The binder, a nanobody, covered a largely helical surface on an ABM domain-containing protein from Marasmiaceae. This patch combined a helix near the N-terminus, a helical stretch farther along the chain and the loops beside them.

Target sequence: MATLPETIKYVKGKFILIATVTAKEGKADELQKHLAAVREVANSSQEPGTLTYRTARGFGEESNKFVVVEEYENPAVLAHHASSAQYLALKESGVAAEISIALFDEFQ

Starting nanobody: EVQLVESGGGLVQPGGSLRLSCTTSTSIFSDLPFGWYRQAPGKQRELVASIGLSGSTAYADSMKGRFTISRDNARNTVFLEMNNLTTEDTAVYYCNALLIKEGLDVDKYWGQGTQVTVSS

The two are predicted to dock like this:
Amino acid sequence: MATLPETIKYVKGKFILIATVTAKEGKADELQKHLAAVREVANSSQEPGTLTYRTARGFGEESNKFVVVEEYENPAVLAHHASSAQYLALKESGVAAEISIALFDEFQ
Amino acid sequence: EVQLVESGGGLVQPGGSLRLSCTTSTSIFSDLPFGWYRQAPGKQRELVASIGLSGSTAYADSMKGRFTISRDNARNTVFLEMNNLTTEDTAVYYCNALLIKEGLDVDKYWGQGTQVTVSS
């Protein structure tokens, strides 16, 4: 599973995380099921401080690619999210070939 | 390696208050975000409150207005002030820290927990 980028050291409070995930050959539908389960718990009362968790899948020849748009109140919330049973099941499934994580400070 | 020690639990009457503390001797305390969790008998461990490096906080809905998480970087201590306690708040309370390692791995560290019992 992907590690957090070094820019995490600059995150002091609320932040946006963009994850791009590419499924292993033949595993895109299984990856989608795992991401949906993670999204369900992320948007539940079990994750106070997970402000945004949306999943999307690419079209056509990019249907093996997924984007997850996330927002957390602080880095401890991200750590809590990463400890959920659904997230760990995704990690253990091994269905992802590539994972990219980038962090953003939302501007107005 | 981060070692966490919770304290401040005990027996309190409904409507009462307690202040939990979580201390560590690590020199990187100010670089760590923290959370307080609780686990009541027969229930799953749940996040109660979290605090980031800047002091940004999040609370579970049922704790808002009653519980306050804070940090004192000079004393390497995270606090959970709990007010207007009810019997539903009876649980073991755990402190948790996030360590960001070289290579951006994220490790979680737990204390041993402190018992809070709300009973008349």

The structures and outcomes below were all computed, and no binding measurement backs them. Residues are numbered sequentially along each chain, not by an antibody scheme. At each step, a script changed the best design so far, called the template, and the variant was compared with it.

## Step 1: Y59->W

The binder's Y59, in CDR2, only grazed target P48. According to the prediction, Y59->W made the binder worse at holding the target. Tryptophan also just grazed P48, so the larger ring added bulk without any evident gain in contact.

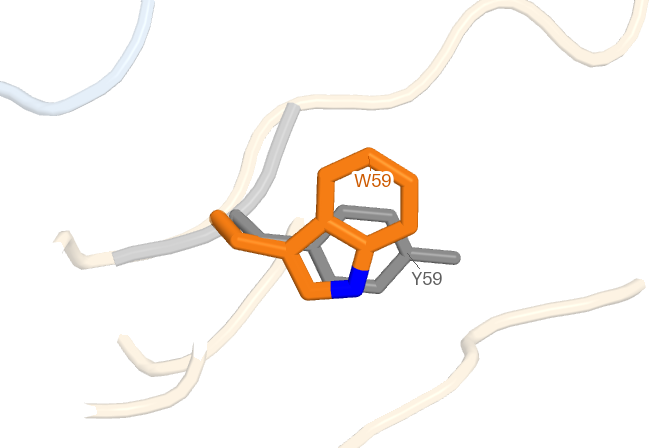
Y59->W, with no target residue near enough to draw; close-ups show old side chains in gray, new ones in orange and target residues in blue. Each close-up shows one of several predicted models, with close polar atoms joined by dashes; the discussion ignores those that don't recur across predictions.

## Step 2: S50->G and S56->V

In CDR2, S50 hydrogen-bonded to target N74, while S56 bonded to the backbone of target E73 and, through its own backbone, to N74. Together, S50->G and S56->V were predicted to bind worse. Glycine scarcely reached target N74 and A76. Valine kept the backbone bond and lay against target G13 and N74. Losing two hydroxyls probably cost useful hydrogen bonds, though neither change was tested alone.

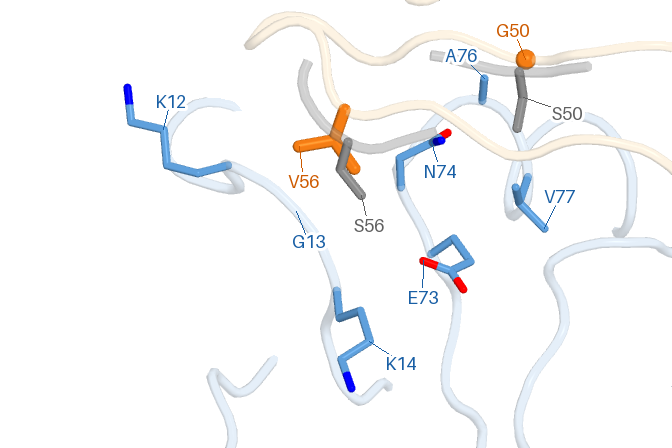
S50->G and S56->V with target K12, G13, K14, E73, N74, A76 and V77.

## Step 3: I51->F

I51 in CDR2 had only faint contact with target N74 and A76. In a word, the computed outcome of I51->F was worse. Phenylalanine made the same faint contacts, which left the loss unexplained.

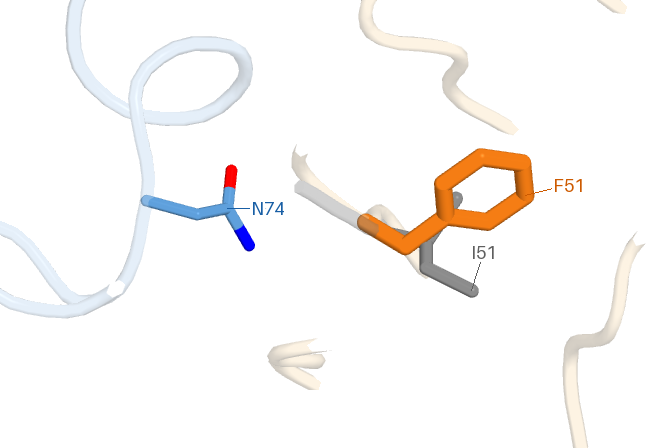
I51->F with target N74.

## Step 4: T57->L

T57, also in CDR2, brushed target E73 and N74. The modelled verdict on T57->L was that it destabilized binding. Leucine brushed only E73, and this polar spot probably offered little to a hydrophobic side chain.

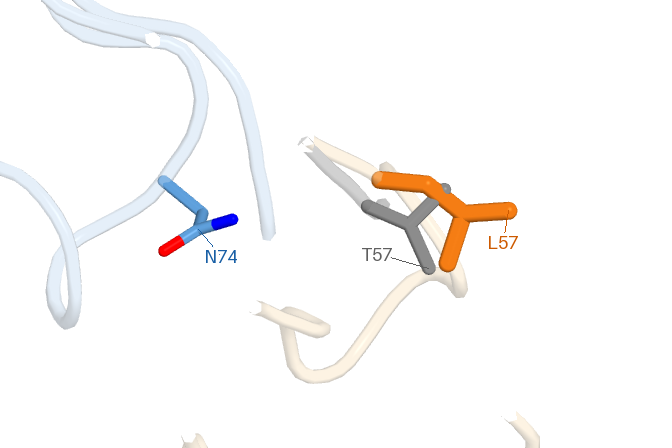
T57->L with target N74.

## Step 5: S50->Q

S50->Q replaced the serine bonded to target N74 with a longer polar residue. This rendered the binder far less potent in the prediction. No reliable binding arrangement emerged. Glutamine can form hydrogen bonds too, so its size was the likelier problem.

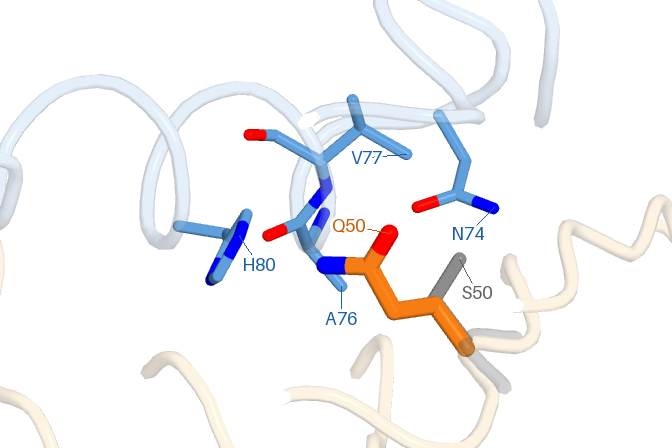
S50->Q with target N74, A76, V77 and H80.

## Step 6: S56->D

S56->D put an acid in place of the serine that bonded to target N74 and the backbone of E73. According to the prediction, it made the binder better at holding the target, and the variant became the template. Aspartate rested on target G13 and kept the backbone bond to N74, but brought a negative charge close to E73. The G13 contact may have helped, although the contacts did not fully account for the gain.

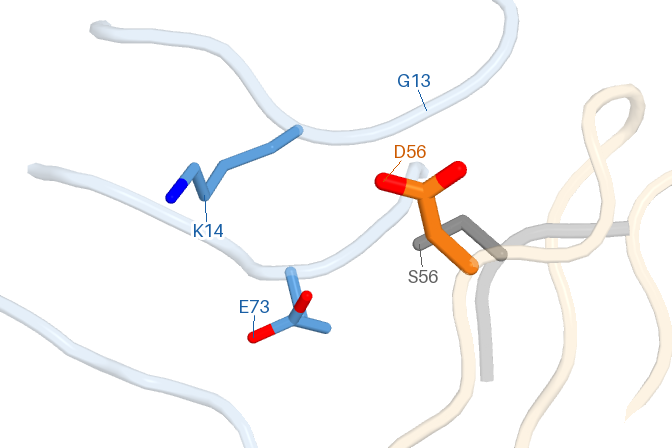
S56->D with target G13, K14 and E73.

## Step 7: A58->K

A58 in CDR2 sat against target E73. Relative to the template, A58->K was computed to bind far worse, and it gave no trustworthy model of the complex. Lysine might seem a natural partner for glutamate, but a site that suited a methyl group probably lacked room for it.

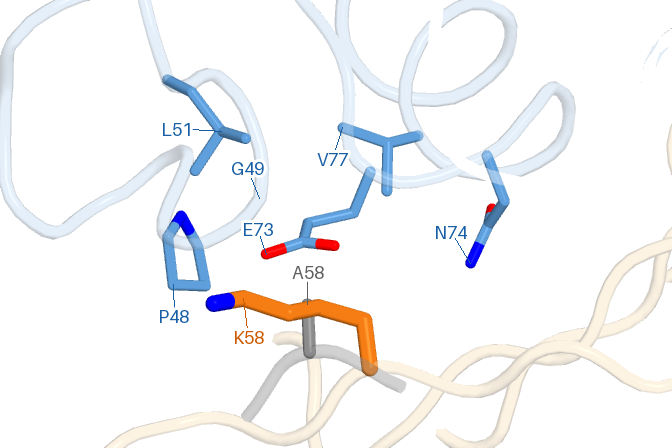
A58->K with target P48, G49, L51, E73, N74 and V77.

## Step 8: V106->L and K108->L

In the template's CDR3, V106 had no consistent target contact, and K108 only skimmed target A79 and S83. The prediction for V106->L with K108->L was, in short, far worse. The variant could not be placed on the target with confidence. Extra bulk at 106 or the loss of a polar group at 108 might have been responsible.

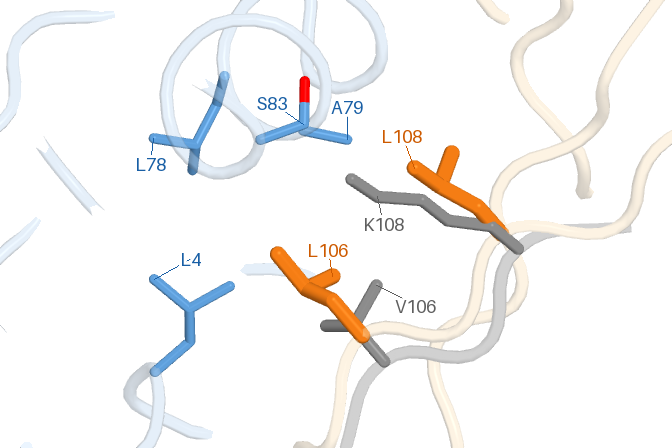
V106->L and K108->L with target L4, L78, A79 and S83.

## Step 9: L53->E

L53 in CDR2 leaned on target K12, and their backbones shared a hydrogen bond. The modelled verdict on L53->E was roughly neutral for binding, so the template kept leucine. Glutamate only grazed target V11, K12 and P75, forming no salt bridge. Elsewhere, binder I100 gained contact with target L78, which may have offset the loss.

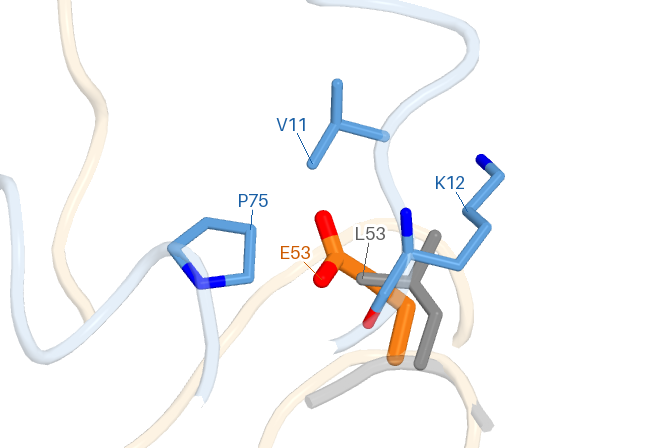
L53->E with target V11, K12 and P75.

## Step 10: D56->Q

The binder's D56 touched target G13 and bonded through its backbone to N74, with its charge close to E73. D56->Q rendered the binder more potent in the prediction and was carried forward. Glutamine kept the backbone bond, lay against E73 and hydrogen-bonded to it, while binder I100 gained contact with target L78. A neutral amide probably turned a repulsive neighbor into a partner.

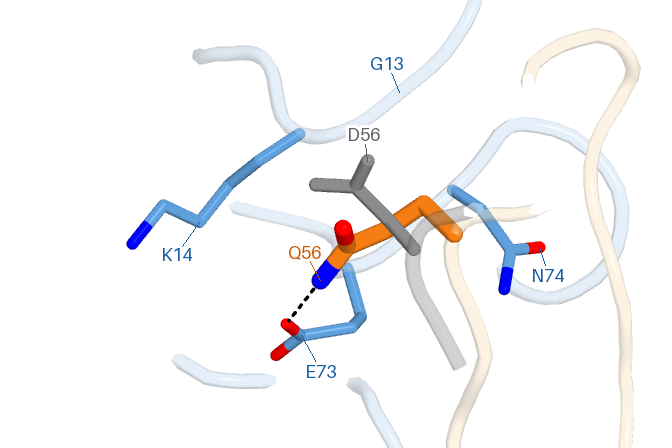
D56->Q with target G13, K14, E73 and N74.

## Step 11: F34->Y

F34 in CDR1 made marginal contact with target A76. According to the prediction, F34->Y left the binder worse at holding the target. Tyrosine came no closer to a useful contact, and binder E102 lost its packing on target T3. The added hydroxyl may have acted indirectly, by shifting the binder's loops.

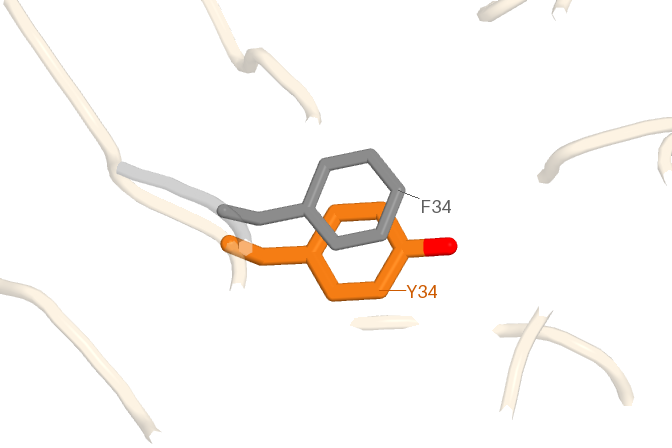
F34->Y, with no target residue near enough to draw.

## Step 12: T57->R and G103->V

T57 lightly touched target E73 and N74, while G103 in CDR3 made a backbone-to-backbone bond with target A2. Against the template, T57->R with G103->V was computed to bind worse. Arginine formed no salt bridge, valine touched target M1 instead of bonding to A2, and binder Q56 lost its bond to E73. The two lost bonds plausibly mattered, but the changes could not be judged separately.

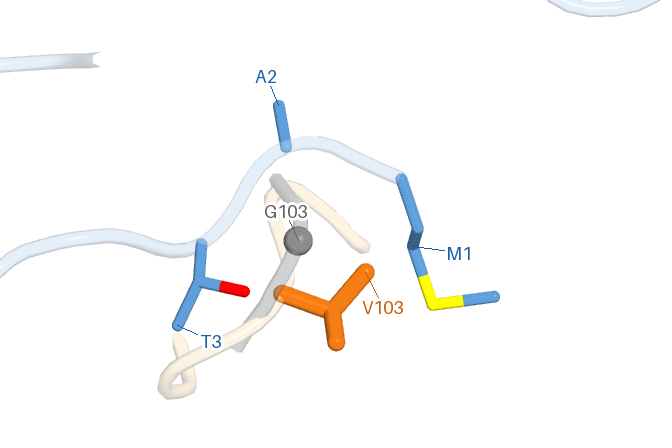
G103->V with target M1, A2 and T3.

## Step 13: A58->S

A58->S added a hydroxyl to the alanine lying against target E73. Summed up in a word, its predicted binding was worse. Serine kept that packing and hydrogen-bonded to E73, and binder G103 gained a backbone bond to target K91. However, binder Q56 lost both its bond and its packing with E73, and I100 lost contact with target P75. Serine may have competed with Q56 for the same partner.

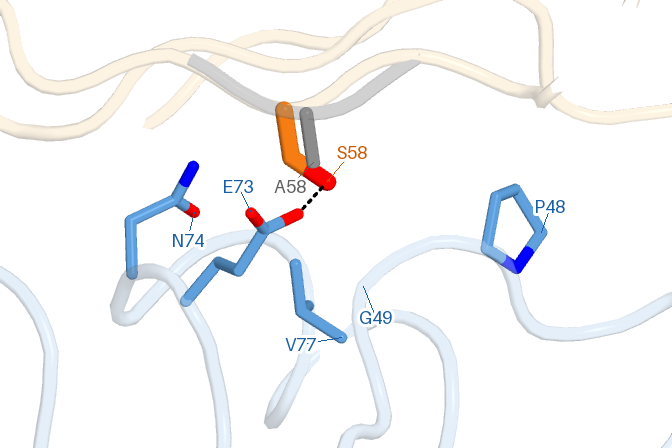
A58->S with target P48, G49, E73, N74 and V77.

## Step 14: S50->M

S50->M exchanged the hydroxyl bonded to target N74 for a long hydrophobic side chain. The modelled verdict was strongly destabilizing for binding. Methionine reached target A76, V77 and H80, and binder G103 gained a backbone bond to K91. Yet binder P33 lost contact with target P75, S54 lost its backbone-to-backbone bond with K12, and Q56 lost its bond to E73. As with glutamine, a larger residue here probably pushed the interface out of register.

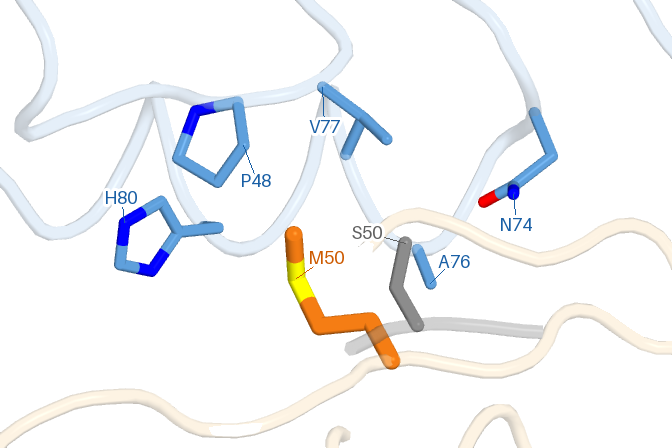
S50->M with target P48, N74, A76, V77 and H80.

## Step 15: S54->D

S54 in CDR2 rested on target K12 and bonded to its backbone through both main chain and side chain. S54->D rendered the binder neither more nor less potent in the prediction, and was not kept. Aspartate retained the packing and the main-chain bond but made no salt bridge, and binder E102 lost contact with target T3. The serine hydroxyl was apparently dispensable.

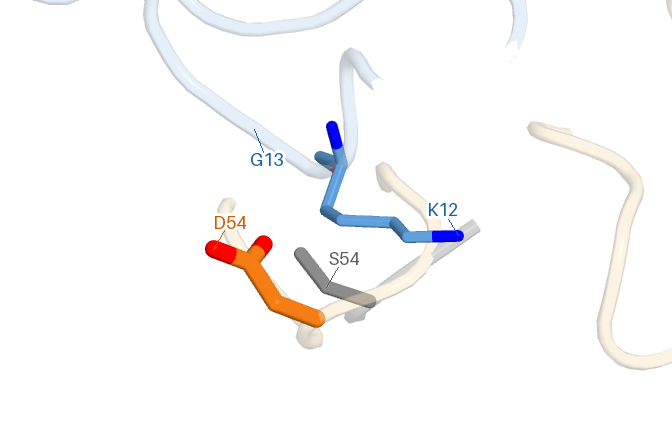
S54->D with target K12 and G13.

## Step 16: L98->M and K108->N

In CDR3, L98 lay on target A76 and A79, while K108 in this template touched and hydrogen-bonded to target S83. According to the prediction, L98->M with K108->N made the binder far better at holding the target, and both were kept. Methionine covered the same alanines, and asparagine retained the bond to S83. Elsewhere, binder D31 gained a salt bridge with target K9 and L53 met target I8, while S54 lost its bonds to K12 and Q56 lost its packing on E73. The binder may have settled more favorably against the N-terminal helix, but neither change could be credited alone.

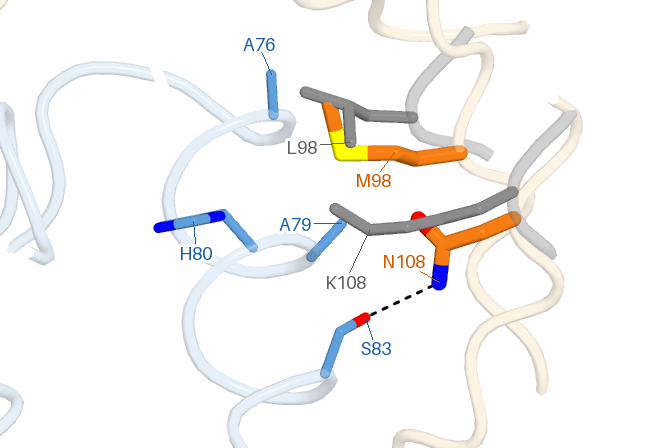
L98->M and K108->N with target A76, A79, H80 and S83.

## The resulting design

The best design overall carried S56->Q, L98->M and K108->N. It was predicted to bind far better than the starting nanobody, with a confidently modelled interface.

Final sequence: EVQLVESGGGLVQPGGSLRLSCTTSTSIFSDLPFGWYRQAPGKQRELVASIGLSGQTAYADSMKGRFTISRDNARNTVFLEMNNLTTEDTAVYYCNAMLIKEGLDVDNYWGQGTQVTVSS

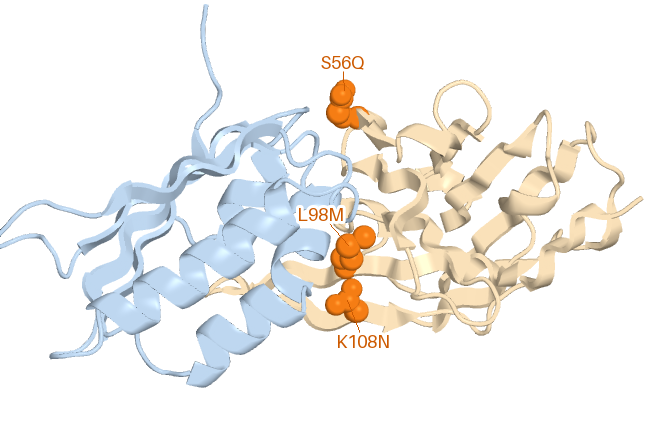
The whole final complex, with the target in pale blue, the binder in pale orange and the side chains that differ from the start as orange spheres.

## What the target wants

Around target E73 and N74, the predictions favored a close fit in CDR2: serine at binder position 50 to bond with N74, glutamine at 56 to bond with E73, and alanine at 58 to pack against it. Framework residues extended the interface, with Y37 bonding to target H80, L47 touching H80 and P48, and A60 touching P48.

On the helices, the favored design supplied mostly nonpolar side chains. Binder P33, L53, M98, I100 and V106 together covered target L4, I8, P75, A76 and A79, while L104 sat among target L4, L78, A82, Y87 and I101. Polar contacts accompanied this packing: binder D31 and D105 formed salt bridges with target K9 and K91, and N108 bonded to target S83. Most of these positions were never varied alone, so their roles rest on the modelled structure.

Above all, the predictions disfavored long side chains at binder positions 50 and 58, and the paired leucines at 106 and 108. They also argued against enlarging residues that hardly met the target, at 34, 51, 57 and 59, and against adding a hydrogen bond at the expense of a neighbor's. Acids at 53 and 54 were tolerated but brought no predicted gain, even beside target K12.